The target is an acetyltransferase (GNAT) family protein from Bacillaceae.

Target sequence: MYSYIALVSMKVVGVIGGAMKDGSTEIYVLYVDSLYRYLGIGSKLLAALTEQQVAEGAKEQWVSVQEGNQLGIPFYEARGFIYKQKNMTETETSERQVSLRYYRKNLIGVQYRAMLRRNGLN

Starting nanobody, numbered sequentially along the chain: DVQLQASGGGSVQAGGSLRLSCVASQNISLFLSMGWYRQVPGSQRERVALIGGIVTLLAGSVEGRFTISRDNAKNSIYLQMNNLKPEDSAVYYCRAIGRGFYWGQGTQVTVSS

Predicted complex (target, then binder):
Amino acid sequence: MYSYIALVSMKVVGVIGGAMKDGSTEIYVLYVDSLYRYLGIGSKLLAALTEQQVAEGAKEQWVSVQEGNQLGIPFYEARGFIYKQKNMTETETSERQVSLRYYRKNLIGVQYRAMLRRNGLN
Amino acid sequence: DVQLQASGGGSVQAGGSLRLSCVASQNISLFLSMGWYRQVPGSQRERVALIGGIVTLLAGSVEGRFTISRDNAKNSIYLQMNNLKPEDSAVYYCRAIGRGFYWGQGTQVTVSS
Repeated sequence: MYSYIALVSMKVVGVIGGAMKDGSTEIYVLYVDSLYRYLGIGSKLLAALTEQQVAEGAKEQWVSVQEGNQLGIPFYEARGFIYKQKNMTETETSERQVSLRYYRKNLIGVQYRAMLRRNGLN
Repeated sequence: DVQLQASGGGSVQAGGSLRLSCVASQNISLFLSMGWYRQVPGSQRERVALIGGIVTLLAGSVEGRFTISRDNAKNSIYLQMNNLKPEDSAVYYCRAIGRGFYWGQGTQVTVSS
């Protein structure tokens, strides 16, 4: 399991975490402080996690995004993630939780295109 | 051609501290980013820390213990490693990204329990 944090002036402003098994990975969390979104931090965190997972043999990445997440869905779609399926769960209070499953493949190609656009931390 | 020279490795007991240095042969303000990777024999290199612009990245396993910093006047970056654990034992490599990708020679860090 790998995680990365992003800092500006010693302040933690973002985090990503994920795990992998048998060439497939799950991104459990990606958070960026709203005051720091203009710095490309989400992309930097995703690239760092992806690079490490590819080095460990990852072939695809998966993420679950809550339905109606107006920031997260466009972020993942812009980075080549594709909607796959909807999952529904119920809480102890019988409230339904709806998550959307997204994935992407060809992780080496994704790293290559990221390199061609711009390298490193913007 | 860019050369990176890493130093500051050594042996320390768990809980101890070390400071790694990486000196570049050119003005480091010209790089997009610099950072530290580490490798244990038989494993892939792991990204530990990056610094570029005002943003730094740290591996979660070293959060609160390691700090990356930059000194443009000395053409150097540093990795301050505190509260070291046996699992931090590895060869540490400096890396720079600019017109190309550049690696330094490794410096060994050994943490005994």

All structures and outcomes here are computed, with effects on binding inferred from modelled complexes rather than measured.

The binder's I54, in CDR2, rests against target V8 and L39. What does I54P do?

Prediction: The edit is damaging, and the model cannot place the binder reliably. Proline may remove useful hydrophobic contact or restrict the loop. The starting design remains the parent sequence, the best so far and the basis for further edits.

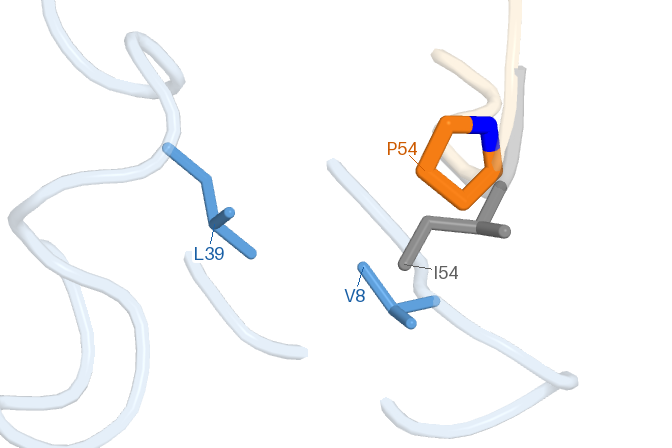
I54P near target V8 and L39, with the old side chain gray, the new one orange and target residues blue. Only one of the repeated predictions is pictured each time, with dashes for its possible hydrogen bonds; only those that persist from model to model count as bonds in the text.

Binder L57, also in CDR2, lies against A6 on a target strand and K44 and L45 on a helix. How does L57W fare?

Prediction: It is tolerated but not kept. The binder adopts a different pose, with W57 touching target Q52, so the similar ranking does not show that tryptophan fits the original site.

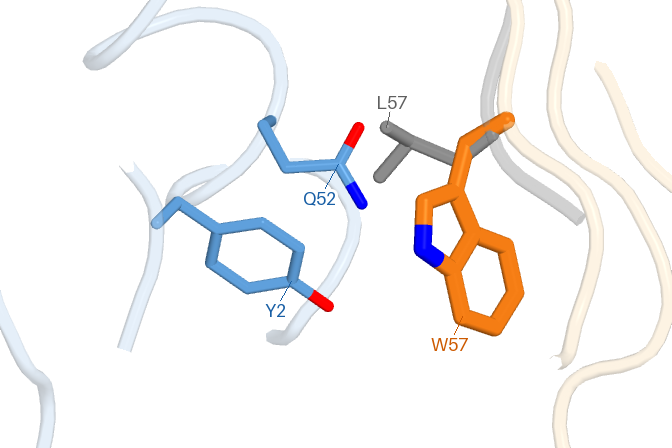
L57W with target Y2 and Q52, the old binder laid onto the new pose.

What if L57I, at that same site, is paired with I28T, at a CDR1 residue with no stable target contact?

Prediction: The candidate ranks about level, and the parent sequence stays. The pose shifts, I57 meets target Y4 and A6, and T28 makes no lasting contact. One set of hydrophobic contacts may simply substitute for another.

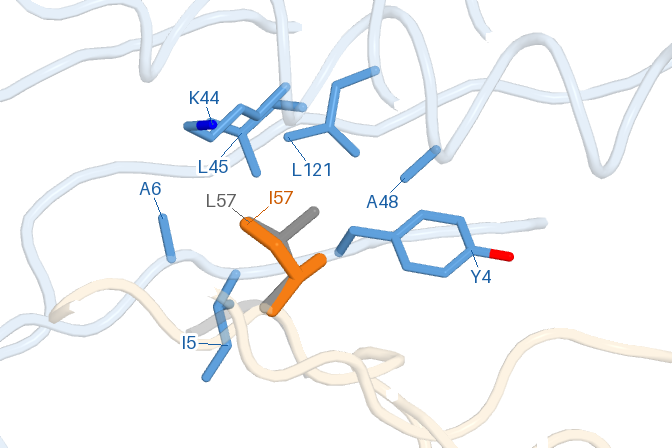
L57I among target Y4, A6, K44 and L45.

Binder T56 forms a backbone hydrogen bond with target L7. What happens when T56I accompanies L57I, at the position facing target A6, K44 and L45?

Prediction: The pair is advantageous and enters the parent sequence. I56 keeps the hydrogen bond and adds side-chain contact with L7, while I57 reaches target Y4 as well as A6, K44 and L45. Binder Y37 and V55 gain contact with target E51 and K44, respectively. Covering L7 with a nonpolar, strand-favoring residue plausibly helps, though T56I is never tested alone.

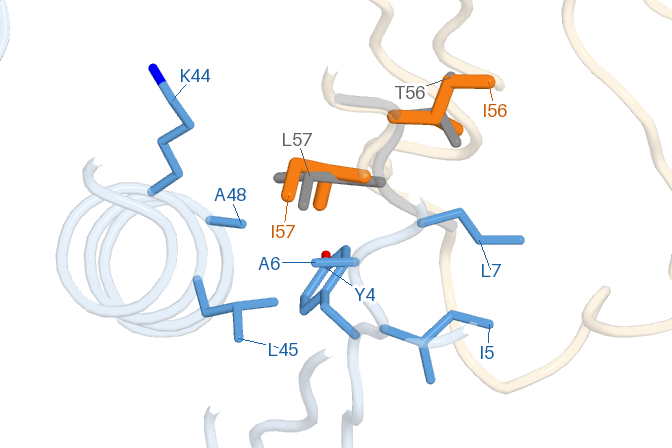
T56I and L57I beside target Y4, A6, L7, K44 and L45.

In CDR1, binder L32 touches target N119. What comes of L32K?

Prediction: The candidate is expected to bind more tightly and becomes the parent sequence. K32 only grazes the target's tail, R118 through N122. Lysine may suit this largely polar edge, but such faint contacts do not explain the gain.

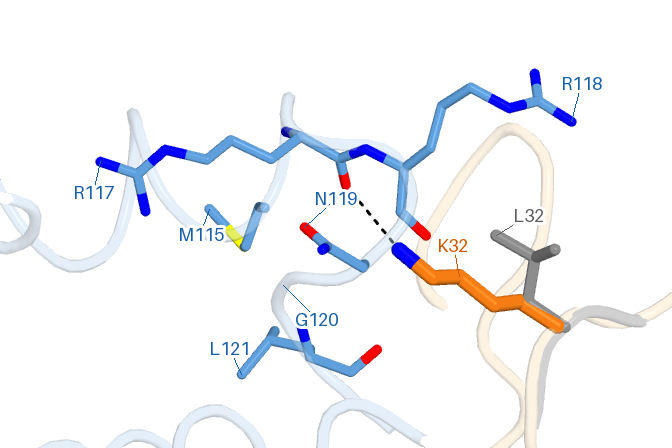
L32K near target R118, N119, G120 and L121.

Binder I54 still contacts target V8 and L39. How does I54P fare in this parent sequence?

Prediction: This time it is tolerated, though not adopted. P54 retains contact with L39. The edits gained since the start may anchor the loop well enough to accept proline, a reminder that an edit's effect depends on its background.

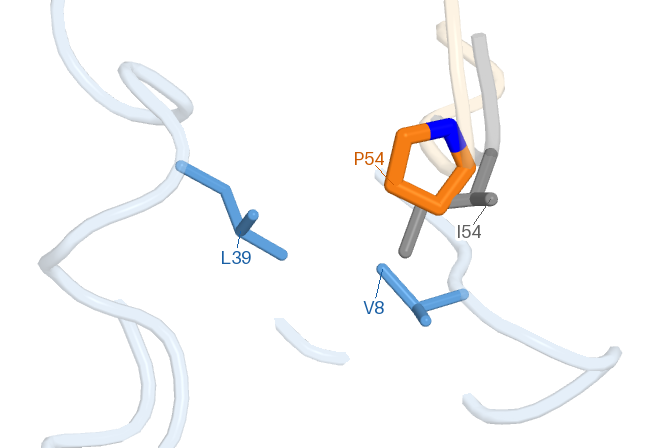
I54P beside target V8 and L39.

In CDR2, binder I51 has no regular target partner, while I56 touches target L7 and bonds to its backbone. What follows from I51P with I56P?

Prediction: The pair is severely damaging and is dropped. No reliable binding arrangement emerges. Proline lacks the backbone NH used in strand pairing, which could matter at 56, although P51 may also distort the nanobody.

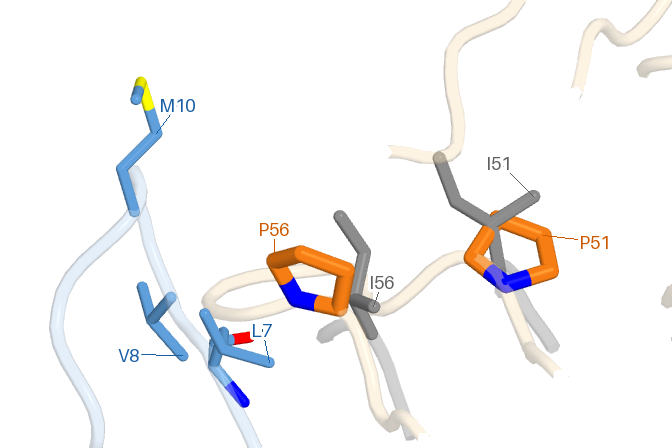
I51P and I56P with target L7, V8 and M10, the candidate laid onto the parent sequence's pose.

Binder I56 covers target L7, and I57 sits among target Y4, A6, K44 and L45. What is the effect of I56D with I57Y?

Prediction: The candidate ranks far worse and is discarded, its placement uncertain. A charge against leucine and a large ring between strand and helix could each be costly.

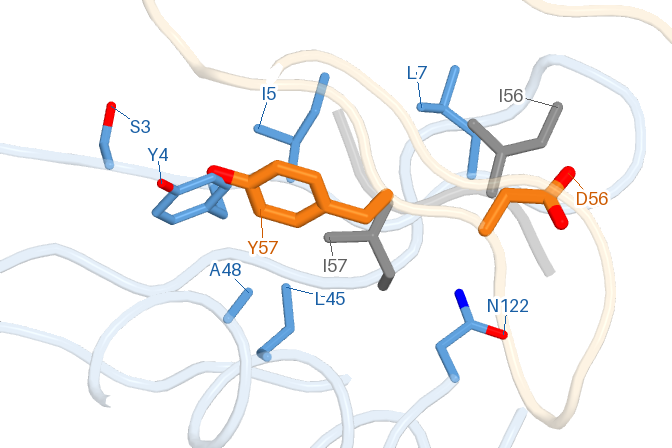
I56D and I57Y with target Y4, L7 and L45, the candidate laid onto the parent sequence's pose.

Binder K32 skims the target's tail, G53 in CDR2 has no steady partner, and F101 in CDR3 touches target M115. How do K32L, G53P and F101V fare together?

Prediction: Binding is expected to weaken, so the parent sequence stands. L32 returns to target N119, while neither P53 nor V101 holds a contact. Undoing the advantageous lysine probably contributes, but so might a stiffer loop or the lost contact with M115.

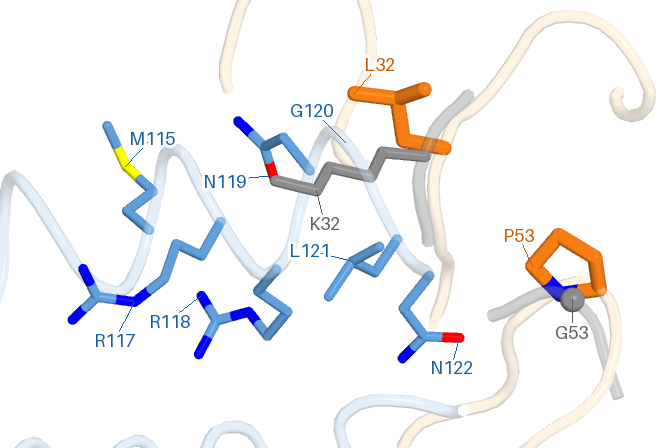
K32L and G53P near target M115, R118 and N119.

In CDR2, binder L50 brushes target N122, while L58 bonds to the backbone of target I5 and lies against I5 and L7. What about L50F with L58V?

Prediction: The pair is tolerated and the parent sequence is unchanged. F50 finds no stable partner, and V58 preserves the hydrogen bond and both contacts. A smaller aliphatic side chain seems sufficient here.

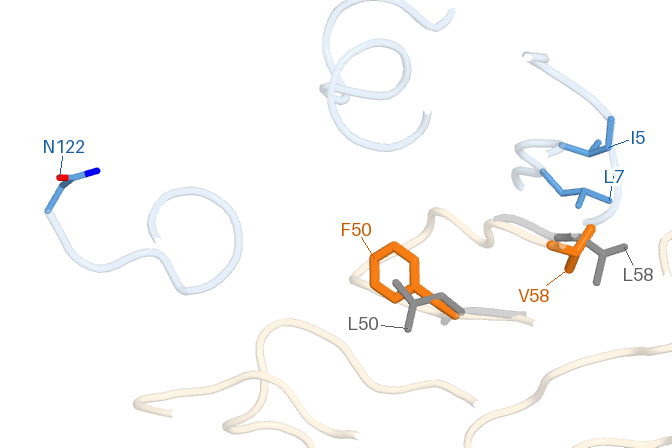
L50F and L58V with target I5, L7 and N122.

Binder G52, in CDR2, makes no consistent target contact. What does G52L change?

Prediction: This candidate ranks worse and is set aside. L52 reaches target K44, but binder I57 loses K44 and binder I54 loses target V8. The leucine seems to displace its neighbors while offering nothing to the lysine's charge.

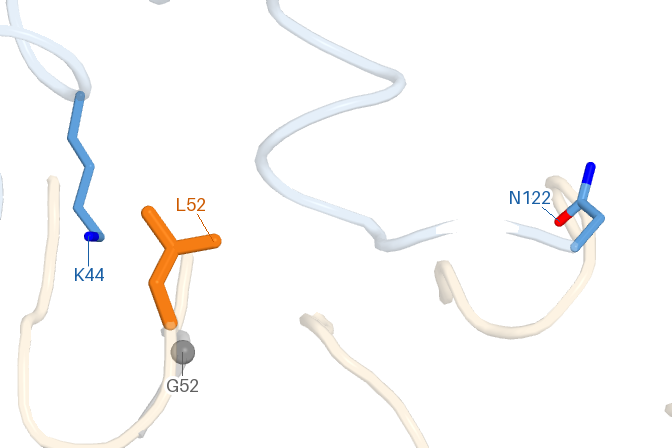
G52L near target K44 and N122.

Binder G52 still lacks a partner, I54 meets target V8 and L39, and R95 in CDR3 forms a salt bridge with target E51. What results from G52D, I54P and R95N?

Prediction: The combination is advantageous and becomes the parent sequence. The pose shifts and D52 forms a salt bridge with target K44, while P54 only skims target L7 to S9 and N95 loses the bridge to E51. Binder R47 gains a hydrogen bond involving backbone with target Y4 but leaves A48, and binder K32 nears the like-charged K44. Given leucine's result at 52, charge pairing is a plausible benefit, but these edits cannot be credited separately.

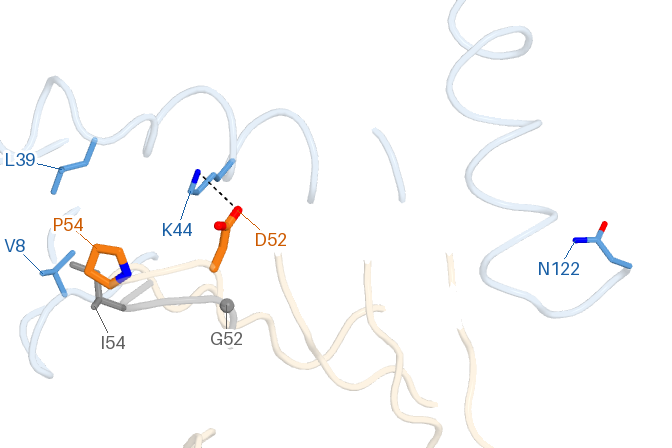
G52D and I54P with target V8, L39 and K44.

Binder I57 contacts target Y4, A6, K44 and L45. How does I57V compare?

Prediction: The ranking hardly moves, and isoleucine stays. V57 keeps only Y4, which suggests that the rest of the interface can make up for a slightly smaller residue.

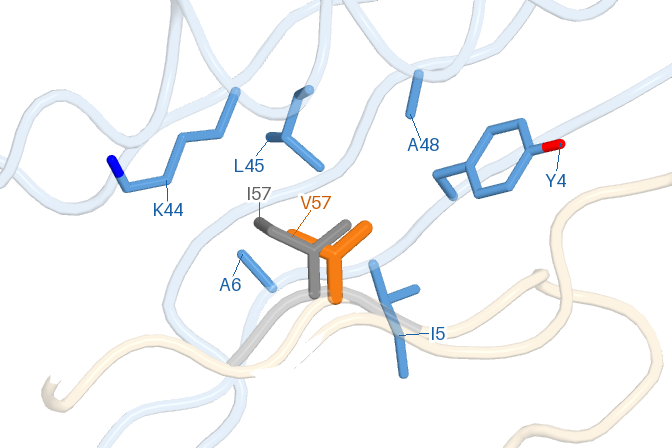
I57V among target Y4, A6, K44 and L45.

Binder D52 pairs with target K44, close to where I57 spans the target's strand and helix. What do D52L and I57P do?

Prediction: They are strongly damaging and are not retained. The model settles on no dependable pose. Leucine cannot form the salt bridge, and proline may bend the backbone between binder 56 and 58, both bonded to the target strand.

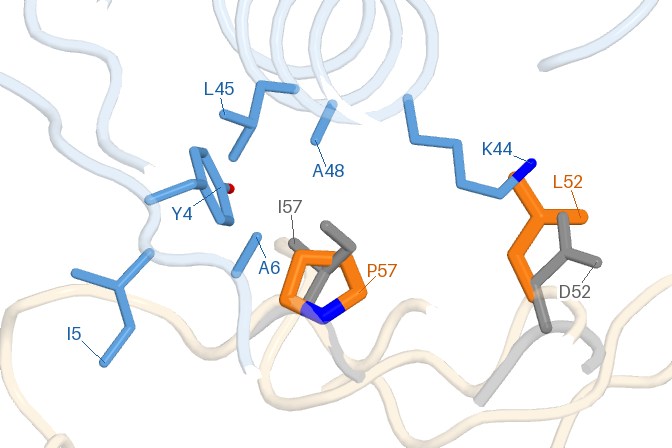
D52L and I57P with target Y4, A6, K44 and L45, the candidate laid onto the parent sequence's pose.

Binder I57 touches target Y4, A6, K44 and L45, L58 lies along target I5 and L7, and A59 meets Y4. How does the run I57W, L58V and A59V fare?

Prediction: Much weaker binding is expected, so the parent sequence holds. W57 trades Y4 for target I41, V58 keeps its backbone bond but loses side-chain contact with I5, and V59 still meets Y4. In the framework, binder Y37 loses target E51 and binder E46 loses target Q52. Added bulk may lever the framework off the helix; tryptophan was tolerated earlier only in a different pose.

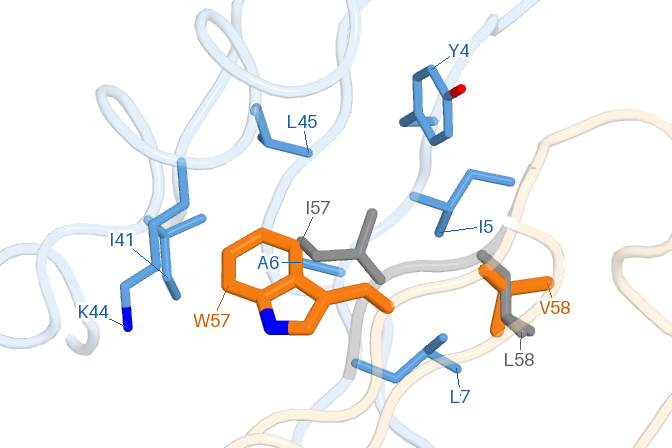
I57W and L58V among target Y4, I5, L7, I41 and K44.

Binder F101 now just brushes target R118, and I57 keeps its place between strand and helix. What happens with I57V and F101R?

Prediction: The candidate ranks about the same and is not carried forward. V57 again touches only target Y4, and R101 forms a salt bridge with target E51. Since I57V alone is neutral, the bridge appears to add little, perhaps because binder R47 already pairs with E51.

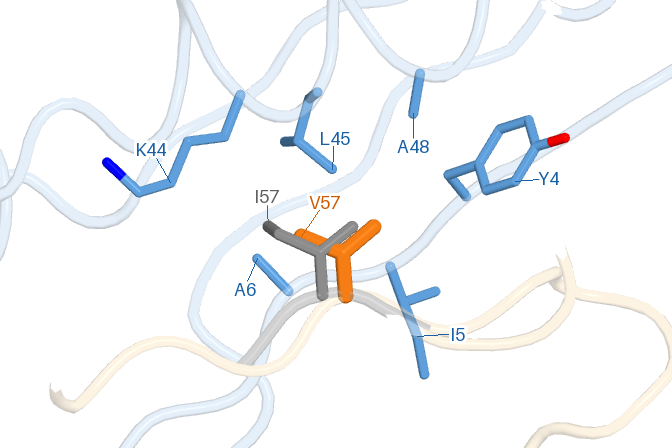
I57V beside target Y4, A6, K44 and L45.

Binder D52 bridges to target K44, and A59 touches target Y4. What is the outcome of D52E with A59I?

Prediction: Both together are tolerated, leaving the parent sequence in place. E52 keeps the salt bridge and I59 touches target Y2 as well as Y4. Binder K32 moves away from K44, while binder E46 loses target Q52, so gains and losses may cancel.

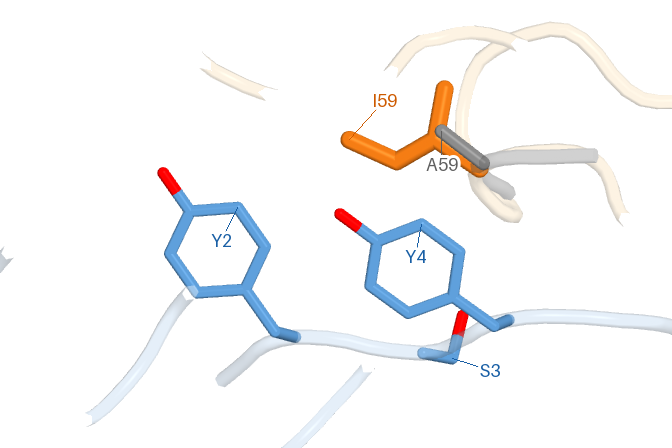
A59I with target Y2, S3 and Y4.

The best design overall carries L32K, G52D, I54P, T56I, L57I and R95N. It ranks far better than the start, with a confidently predicted interface.

Final sequence: DVQLQASGGGSVQAGGSLRLSCVASQNISLFKSMGWYRQVPGSQRERVALIDGPVIILAGSVEGRFTISRDNAKNSIYLQMNNLKPEDSAVYYCNAIGRGFYWGQGTQVTVSS

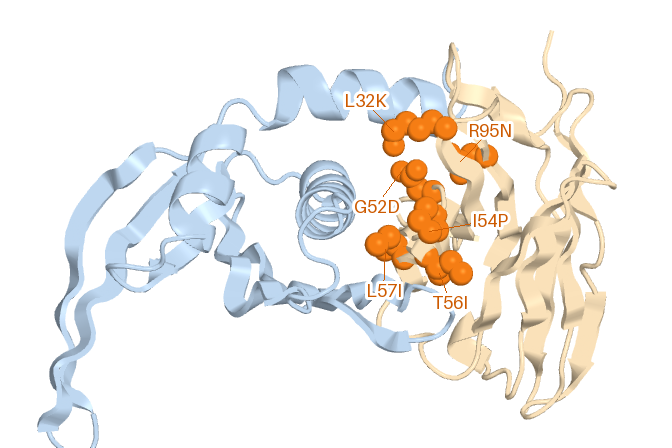
The final complex, with the target pale blue, the binder pale orange and side chains that differ from the start as orange spheres.

The predictions favor a binder that pairs with the target's strand, through backbone hydrogen bonds from binder 56, 58 and 60 to target L7, I5 and S3. Aliphatic side chains suit this stretch: isoleucine at 56 against L7, isoleucine or valine at 57, and leucine or valine at 58. On the target's helix, they favor an acidic residue at binder 52 facing K44, with framework Y37 and R47 holding E51. Lysine is preferred to leucine at binder 32, for unclear reasons.

The predictions argue against leucine at 52 and against combinations that put proline or aspartate at 56, or proline or a large aromatic at 57, in this pose. Proline at 54 is acceptable only in some backgrounds, and another positive charge facing target E51 brings no evident gain.